Client: The target is a family A glycosyltransferase protein from Ligilactobacillus salivarius: MEGKISVIVLAHGDEKELIRCVDRILNQNYKDYELVVVSTYRNLELEEKANNNDLMTLYVRDVDKLEELRAYALNKADGDRVLFVEPNDFLIDE

The starting binder is a nanobody: QVQLVESGGGLVQAGGSLRLSCAASGRTFDIESMGWFRQAPGKERESVAAINVYLGTAHYADSVKGRFTISRDNSKNTVYLQMNSLKPEDTAVYYCAAQDSVSIRNISLYDYWGQGTQVTVSS

Predicted complex (target, then binder):
Amino acid sequence: MEGKISVIVLAHGDEKELIRCVDRILNQNYKDYELVVVSTYRNLELEEKANNNDLMTLYVRDVDKLEELRAYALNKADGDRVLFVEPNDFLIDE
Amino acid sequence: QVQLVESGGGLVQAGGSLRLSCAASGRTFDIESMGWFRQAPGKERESVAAINVYLGTAHYADSVKGRFTISRDNSKNTVYLQMNSLKPEDTAVYYCAAQDSVSIRNISLYDYWGQGTQVTVSS
């Protein structure tokens, strides 16, 4: 797994933007990554996506601070490199 | 730390029923999903059924669909596996497991395990 990328998405706010972001990541042609999503809310569509795609793992944490979400996600990531993606960020297709 | 205690296993004739229980104790606030797994002699441990304890969504192995039902009682931090129409092929040690992710189908994410309860189905 050398060189594997953990793509981390921290979800705080708009559910539709998060779902769109997740879809863009999962639709990439490059597949040597894991997607770790940590959200502050539960959403059935996201749960279905996580359980229908082996690349995605989803966590729900009831915390107020972004730093706590980041720390939690970093602890869960298995990749050699980490890429944080905000739901509204432009993704670089690799 | 989370402790899981299974109960309800035993010997039953083919076509019979058993109900397994798994009580969770300790730091259960972090538990998002729980499931039942089984291992027959000489085989790898396999998923049987899993449930998200907040959303209530469940997943079943194809071999048990329609015969087994997973359910939860959050007031008791307990999940159940109702096993109906049991077959000799269901004979195994059944393990309760728990984890903190919404990804209920991935056995590698289950961090907490019970000691297991034997289910034996005689023909």

Where do they meet?

Consultant: On a target surface where a helix carrying E47 and N51 lies beside a strand carrying L58 and Y59. The binder's CDR3 loop pairs backbones with that strand and reaches Y72 and K76. CDR2 touches the target's R42, L44 and E47, while CDR1 forms salt bridges with R42 and R61. Numbering is sequential along each chain, and mutations always refer to the binder. All structures and binding effects here are computed judgments from a model of the interface, not measurements.

Client: Does T57N with D100Q raise, lower or preserve binding?

Consultant: It lowers predicted binding. In CDR2, N57 loses threonine's hydrogen bond and packing with the target's E47. In CDR3, Q100 trades a salt bridge with K76 for a hydrogen bond and loses Y72. Either could matter, so we keep the starting design.

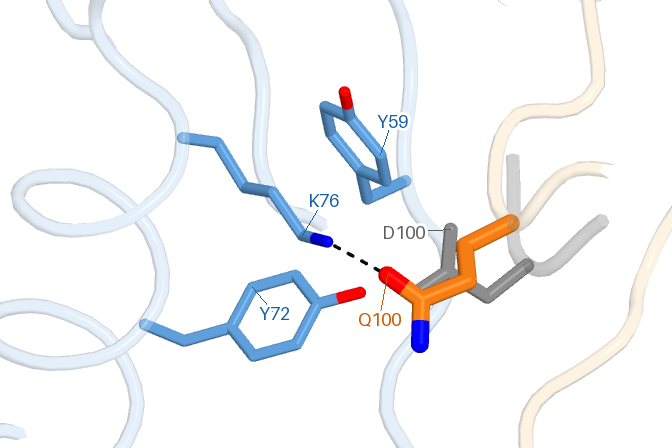
D100Q near target Y59, Y72 and K76, with the old side chain gray, the new one orange and target residues blue. These views use one predicted model apiece and draw its polar contacts as dashes; the text counts only contacts that most of the models share.

Client: Does Y54F with S101T improve binding, or is it a liability?

Consultant: It's a major predicted liability. The binder's Y54 rests against target R42, and S101 against Y59, but the mutant has no reliable pose, so contacts cannot tell us why.

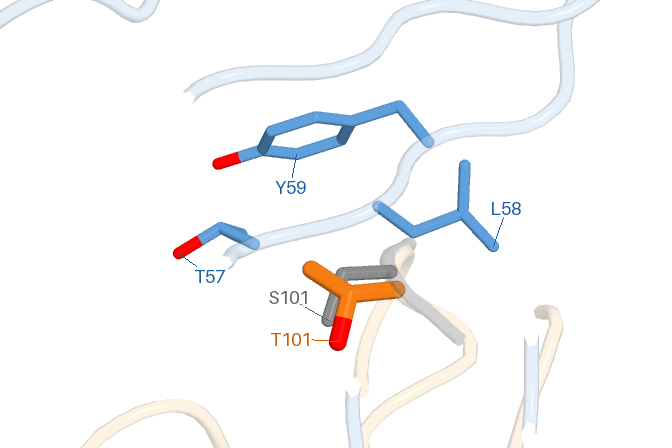
S101T beside target T57, L58 and Y59.

Client: Does D100T with V102T outperform the best design so far?

Consultant: No, it is predicted to underperform. T100 only grazes the target's Y72 and K76, losing both the hydrogen bond and the salt bridge. T102 keeps valine's backbone bonds and adds a hydrogen bond to L58, but stops packing against E47. Lost charge and lost nonpolar contact are both plausible causes.

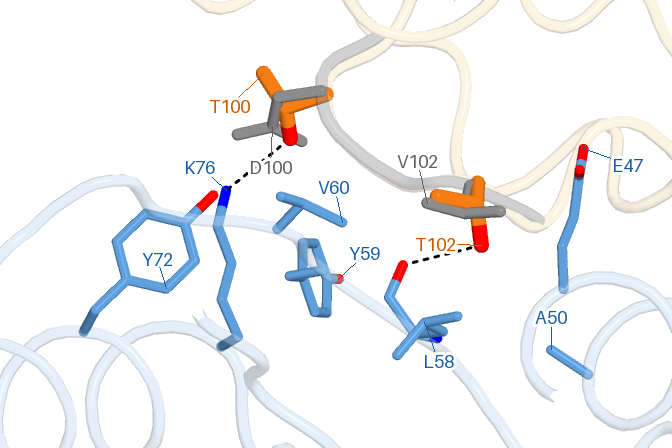
V102T and D100T with target E47, L58, Y59, Y72 and K76.

Client: Evaluate the effect of L55S with N106R on affinity.

Consultant: Predicted affinity increases. S55 gives up leucine's packing on the target's R42, L44 and E47 for a hydrogen bond to E47. N106 had no lasting contact, whereas R106 lies against target D54 and hydrogen-bonds to T57 and the backbones of D54 and M56. Arginine's reach and multiple donors probably suit that spot, though either mutation could be responsible. Both carry forward.

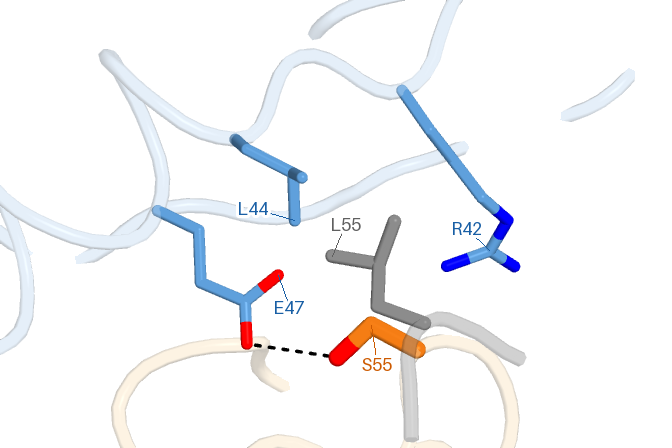
L55S near target R42, L44 and E47.

Client: How does V102L with I104L alter recognition of the target?

Consultant: Modelled recognition improves. L102 retains valine's backbone bonds to target N51 and L58 and its packing on E47 and L58, while extending to Y59 and V60. L104 keeps its backbone bond to N51 and now packs against it too. The leucines seem to fill the interface more fully, and both are kept.

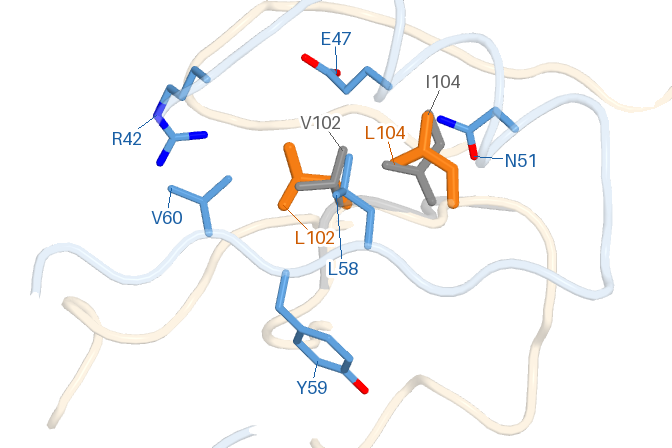
V102L and I104L with target E47, N51, L58, Y59 and V60.

Client: Does D100M with R106S raise, lower or preserve binding?

Consultant: It sharply lowers predicted binding, leaving no dependable pose. Methionine cannot reproduce aspartate's salt bridge with target K76, and serine is probably too short for arginine's bonds around D54, M56 and T57.

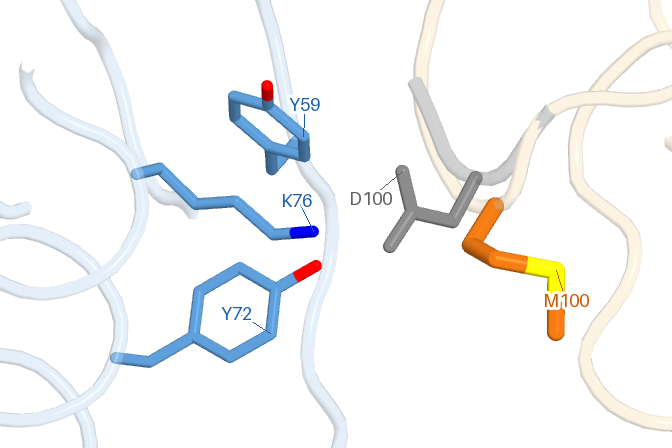
D100M laid onto the earlier design's pose, near target Y59, Y72 and K76.

Client: Is S101Y with S103D an improvement or a liability?

Consultant: It's a severe liability in the model, which cannot place the mutant with confidence. S101 sits against target Y59, where a ring may not fit. S103 hydrogen-bonds to the backbones of M56 and L58, and aspartate cannot act as a donor the way a hydroxyl does.

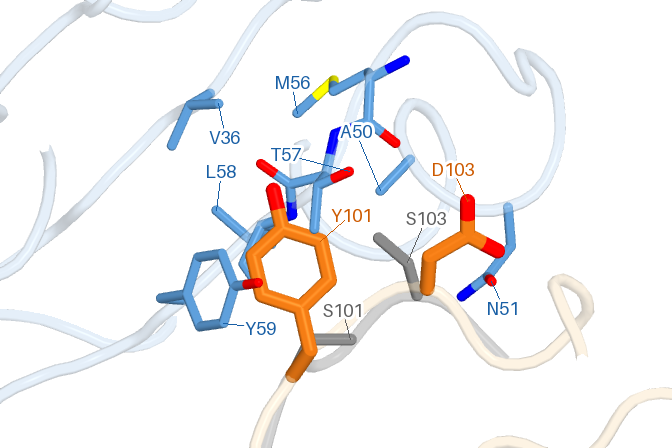
S101Y and S103D laid onto the earlier design's pose, near target M56, T57, L58 and Y59.

Client: Would S101H with R105E beat the best design so far?

Consultant: No, it is expected to fall far behind, and its pose is uncertain. R105 by now forms a salt bridge with target D54, so glutamate could turn attraction into repulsion. Histidine also adds bulk where S101 meets Y59.

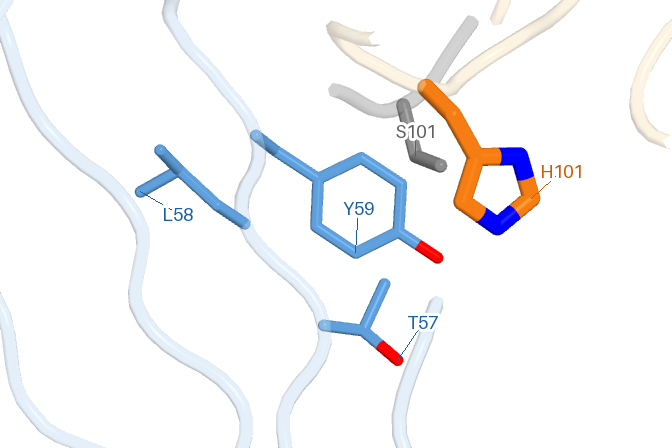
S101H beside target T57, L58 and Y59.

Client: What do Y54F and T57M together do to affinity?

Consultant: Computed affinity increases. F54 packs against target R42 as tyrosine did. M57 exchanges a hydrogen bond to E47 for packing along the target helix at L44, E47, E48 and N51, while the binder's N52 gains a hydrogen bond to E47. Methionine's long, flexible chain is the likelier contributor, though it isn't tested alone. Both carry forward. Y54F being tolerated here also casts suspicion on S101T in the earlier pair.

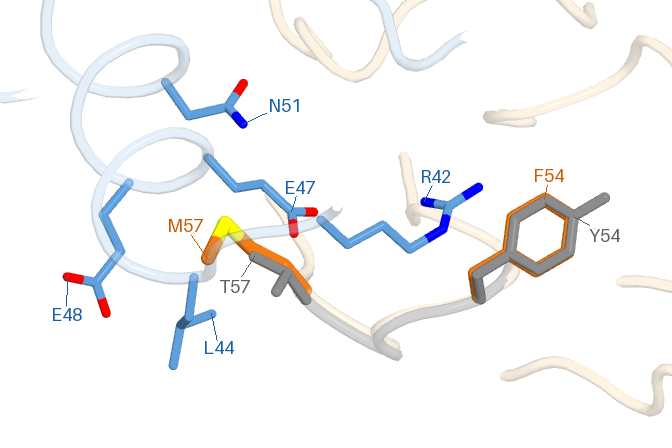
T57M and Y54F with target R42, L44, E47, E48 and N51.

Client: How does F54M with R105V change recognition?

Consultant: Predicted recognition worsens. M54 still packs against target R42, but V105 merely brushes N51, losing arginine's packing on target N52 and its salt bridge with D54. The binder's own N52 also loses its bond to E47. The missing charge pair is a reasonable suspect.

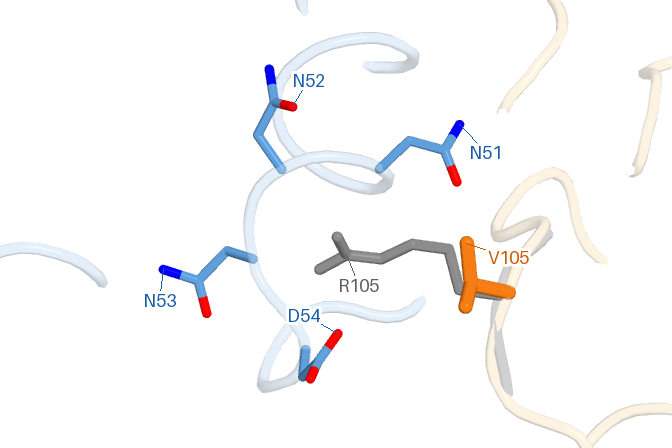
R105V near target N51, N52, N53 and D54.

Client: Does S101W with L109N raise, lower or preserve binding?

Consultant: It greatly lowers expected binding, and no trustworthy pose emerges. Tryptophan may crowd the spot where S101 meets target Y59, while asparagine replaces the nonpolar leucine that rests on target T57.

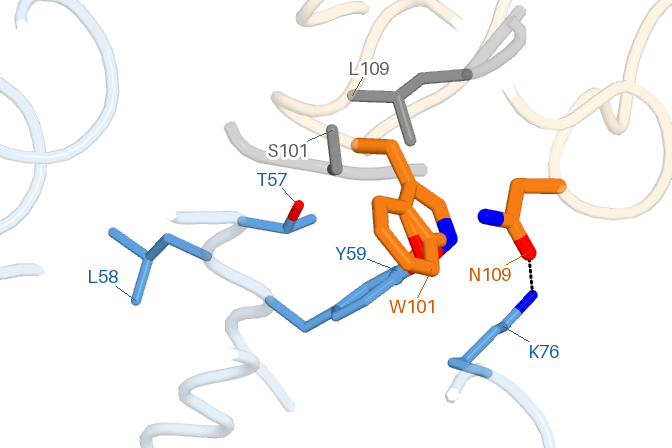
S101W and L109N with target T57, L58, Y59 and K76.

Client: Does S55N with R105S help or hurt?

Consultant: It hurts predicted binding. N55 preserves the hydrogen bond to target E47, but S105, like valine, hardly reaches N51 and loses target N52 and D54. That again suggests arginine's length and charge matter.

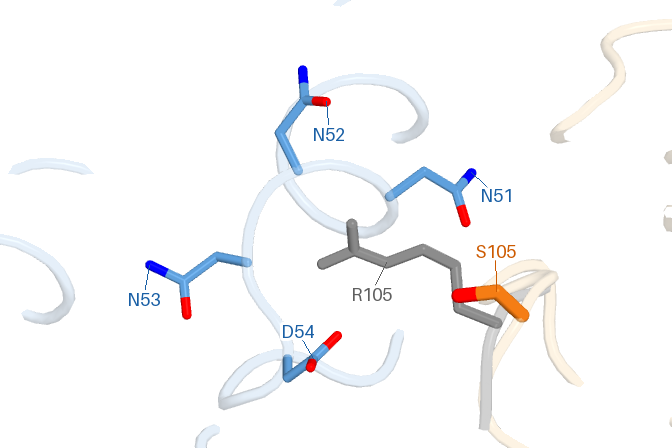
R105S near target N51, N52, N53 and D54.

Client: Does L102Y with L109Y outperform the best design so far?

Consultant: No, it does far worse in the model. Y102 gains a hydrogen bond to target R42 but leaves Y59, and Y109 adds one to target T57. Meanwhile, the binder's S103 loses its bonds to the M56 and L58 backbones and its packing on T57. The larger rings may push that part of CDR3 off the strand.

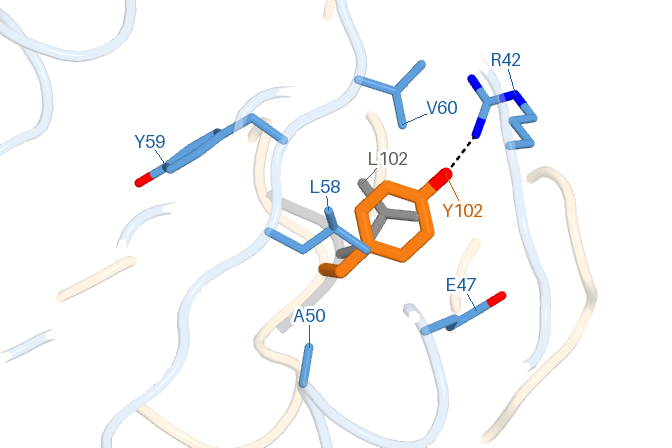
L102Y among target R42, E47, L58, Y59 and V60.

Client: Evaluate L102I with S103L for affinity.

Consultant: Predicted affinity drops steeply, with no convincing pose. Leucine at 103 lacks the hydroxyl for bonding to the target's M56 and L58 backbones. Isoleucine could fit differently from L102 against L58 and V60, although the similarly branched valine held a pose there.

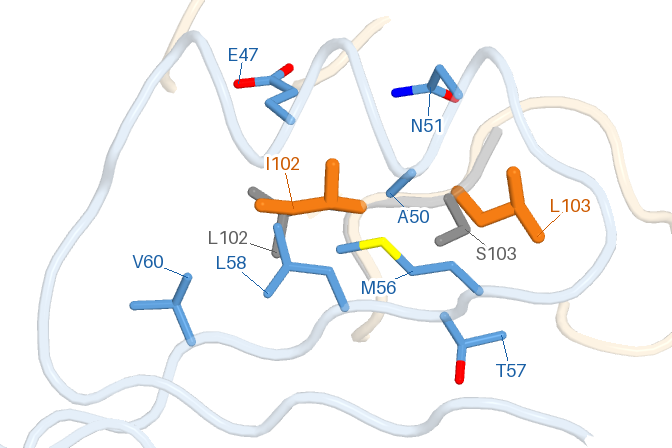
L102I and S103L with target E47, N51, M56, T57, L58 and V60.

Client: How does S101P with R105M affect recognition?

Consultant: Computed recognition becomes much worse. P101 keeps contact with target Y59 and adds T57, but its neighbours lose contacts: D100 with Y72, L102 with V60, and S103 with target T57. Proline's rigidity may distort the loop. M105 also gives up the salt bridge with target D54.

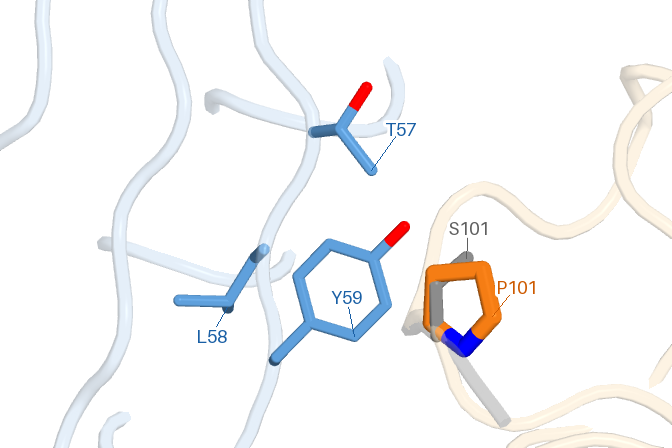
S101P beside target T57, L58 and Y59.

Client: Does S103T with R105Y raise, lower or preserve binding?

Consultant: It lowers modelled binding. T103 keeps serine's contacts with the target strand. Y105 packs against target N51 and hydrogen-bonds to D54 and the N53 backbone, but the salt bridge is gone, and R106 stops packing on D54. Neutral bonds may not make up for the charge.

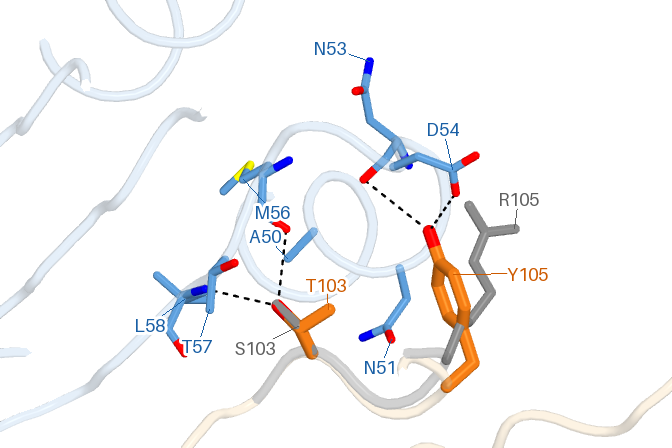
S103T and R105Y with target N51, N53, D54, M56, T57 and L58.

Client: Is N52H with R106F an improvement or a liability?

Consultant: It's a large predicted liability, with the pose left unresolved. The binder's N52 hydrogen-bonds to target E47, which histidine might do less comfortably. Phenylalanine's side chain cannot supply any of arginine's hydrogen bonds to target D54, M56 and T57.

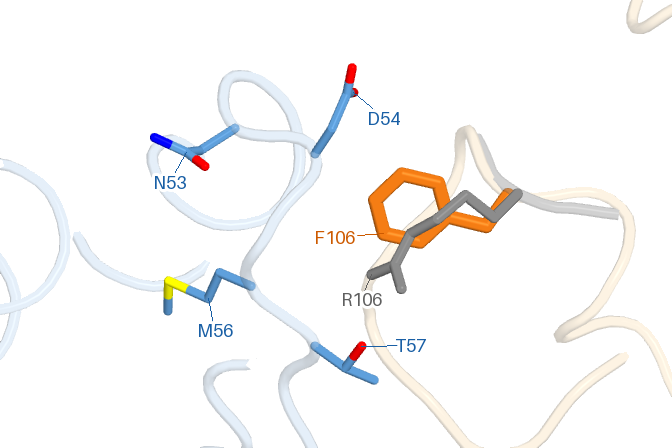
R106F near target N53, D54, M56 and T57.

Client: Does E32D with L102M surpass the best design so far?

Consultant: No, it is predicted to underperform badly. The shorter D32 in CDR1 switches its salt bridge from target R42 to R61. M102 keeps the backbone bonds but loses Y59, and R105 stops packing on target N52. These modest shifts don't clearly explain so large a drop.

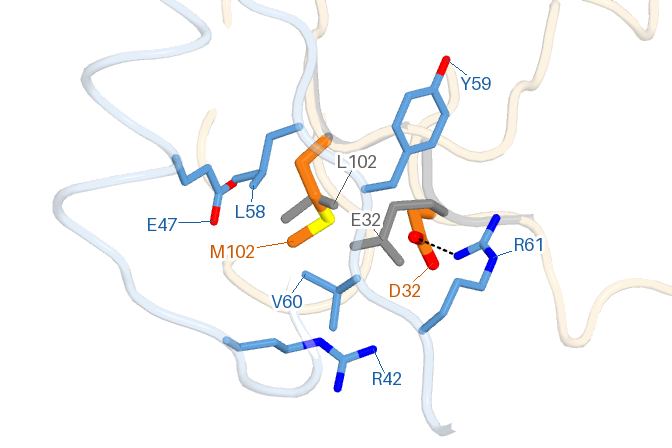
L102M and E32D with target R42, E47, L58, Y59, V60 and R61.

Client: Which design is best overall?

Consultant: The one carrying Y54F, L55S, T57M, V102L, I104L and N106R. Its interface is confidently modelled, and its predicted binding is far better than that of the starting design.

Its sequence is: QVQLVESGGGLVQAGGSLRLSCAASGRTFDIESMGWFRQAPGKERESVAAINVFSGMAHYADSVKGRFTISRDNSKNTVYLQMNSLKPEDTAVYYCAAQDSLSLRRISLYDYWGQGTQVTVSS

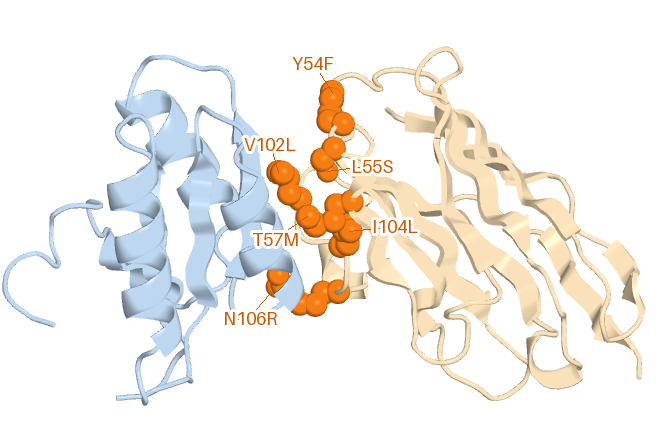
The whole final complex, with the target pale blue, the binder pale orange and side chains that differ from the start as orange spheres.

Client: So what does this target want from a binder?

Consultant: The predictions favor a CDR3 fitted closely to the target strand. That means a small serine at 101 against Y59, leucine at 102 pairing backbones with L58 and reaching V60, and a hydroxyl at 103 for the M56 and L58 backbones. Leucines at 104 and 109 cover target N51 and T57. Charges flank this core, with aspartate at 100 for K76 and Y72, and arginines at 105 and 106 around target D54.

In CDR2, they favor small polar residues at 52 and 55 bonding to target E47, an aromatic ring at 54 against R42, and methionine at 57 along the helix. In CDR1, D30 and E32 pair with target R61 and R42.

They argue against bulk or proline at 101, tyrosine or methionine at 102, losing the hydroxyl at 103, and removing the charges at 100, 105 or 106. Because the mutations come in pairs, each single-position preference remains an inference, best supported where several mutants agree, as at 101 and 105.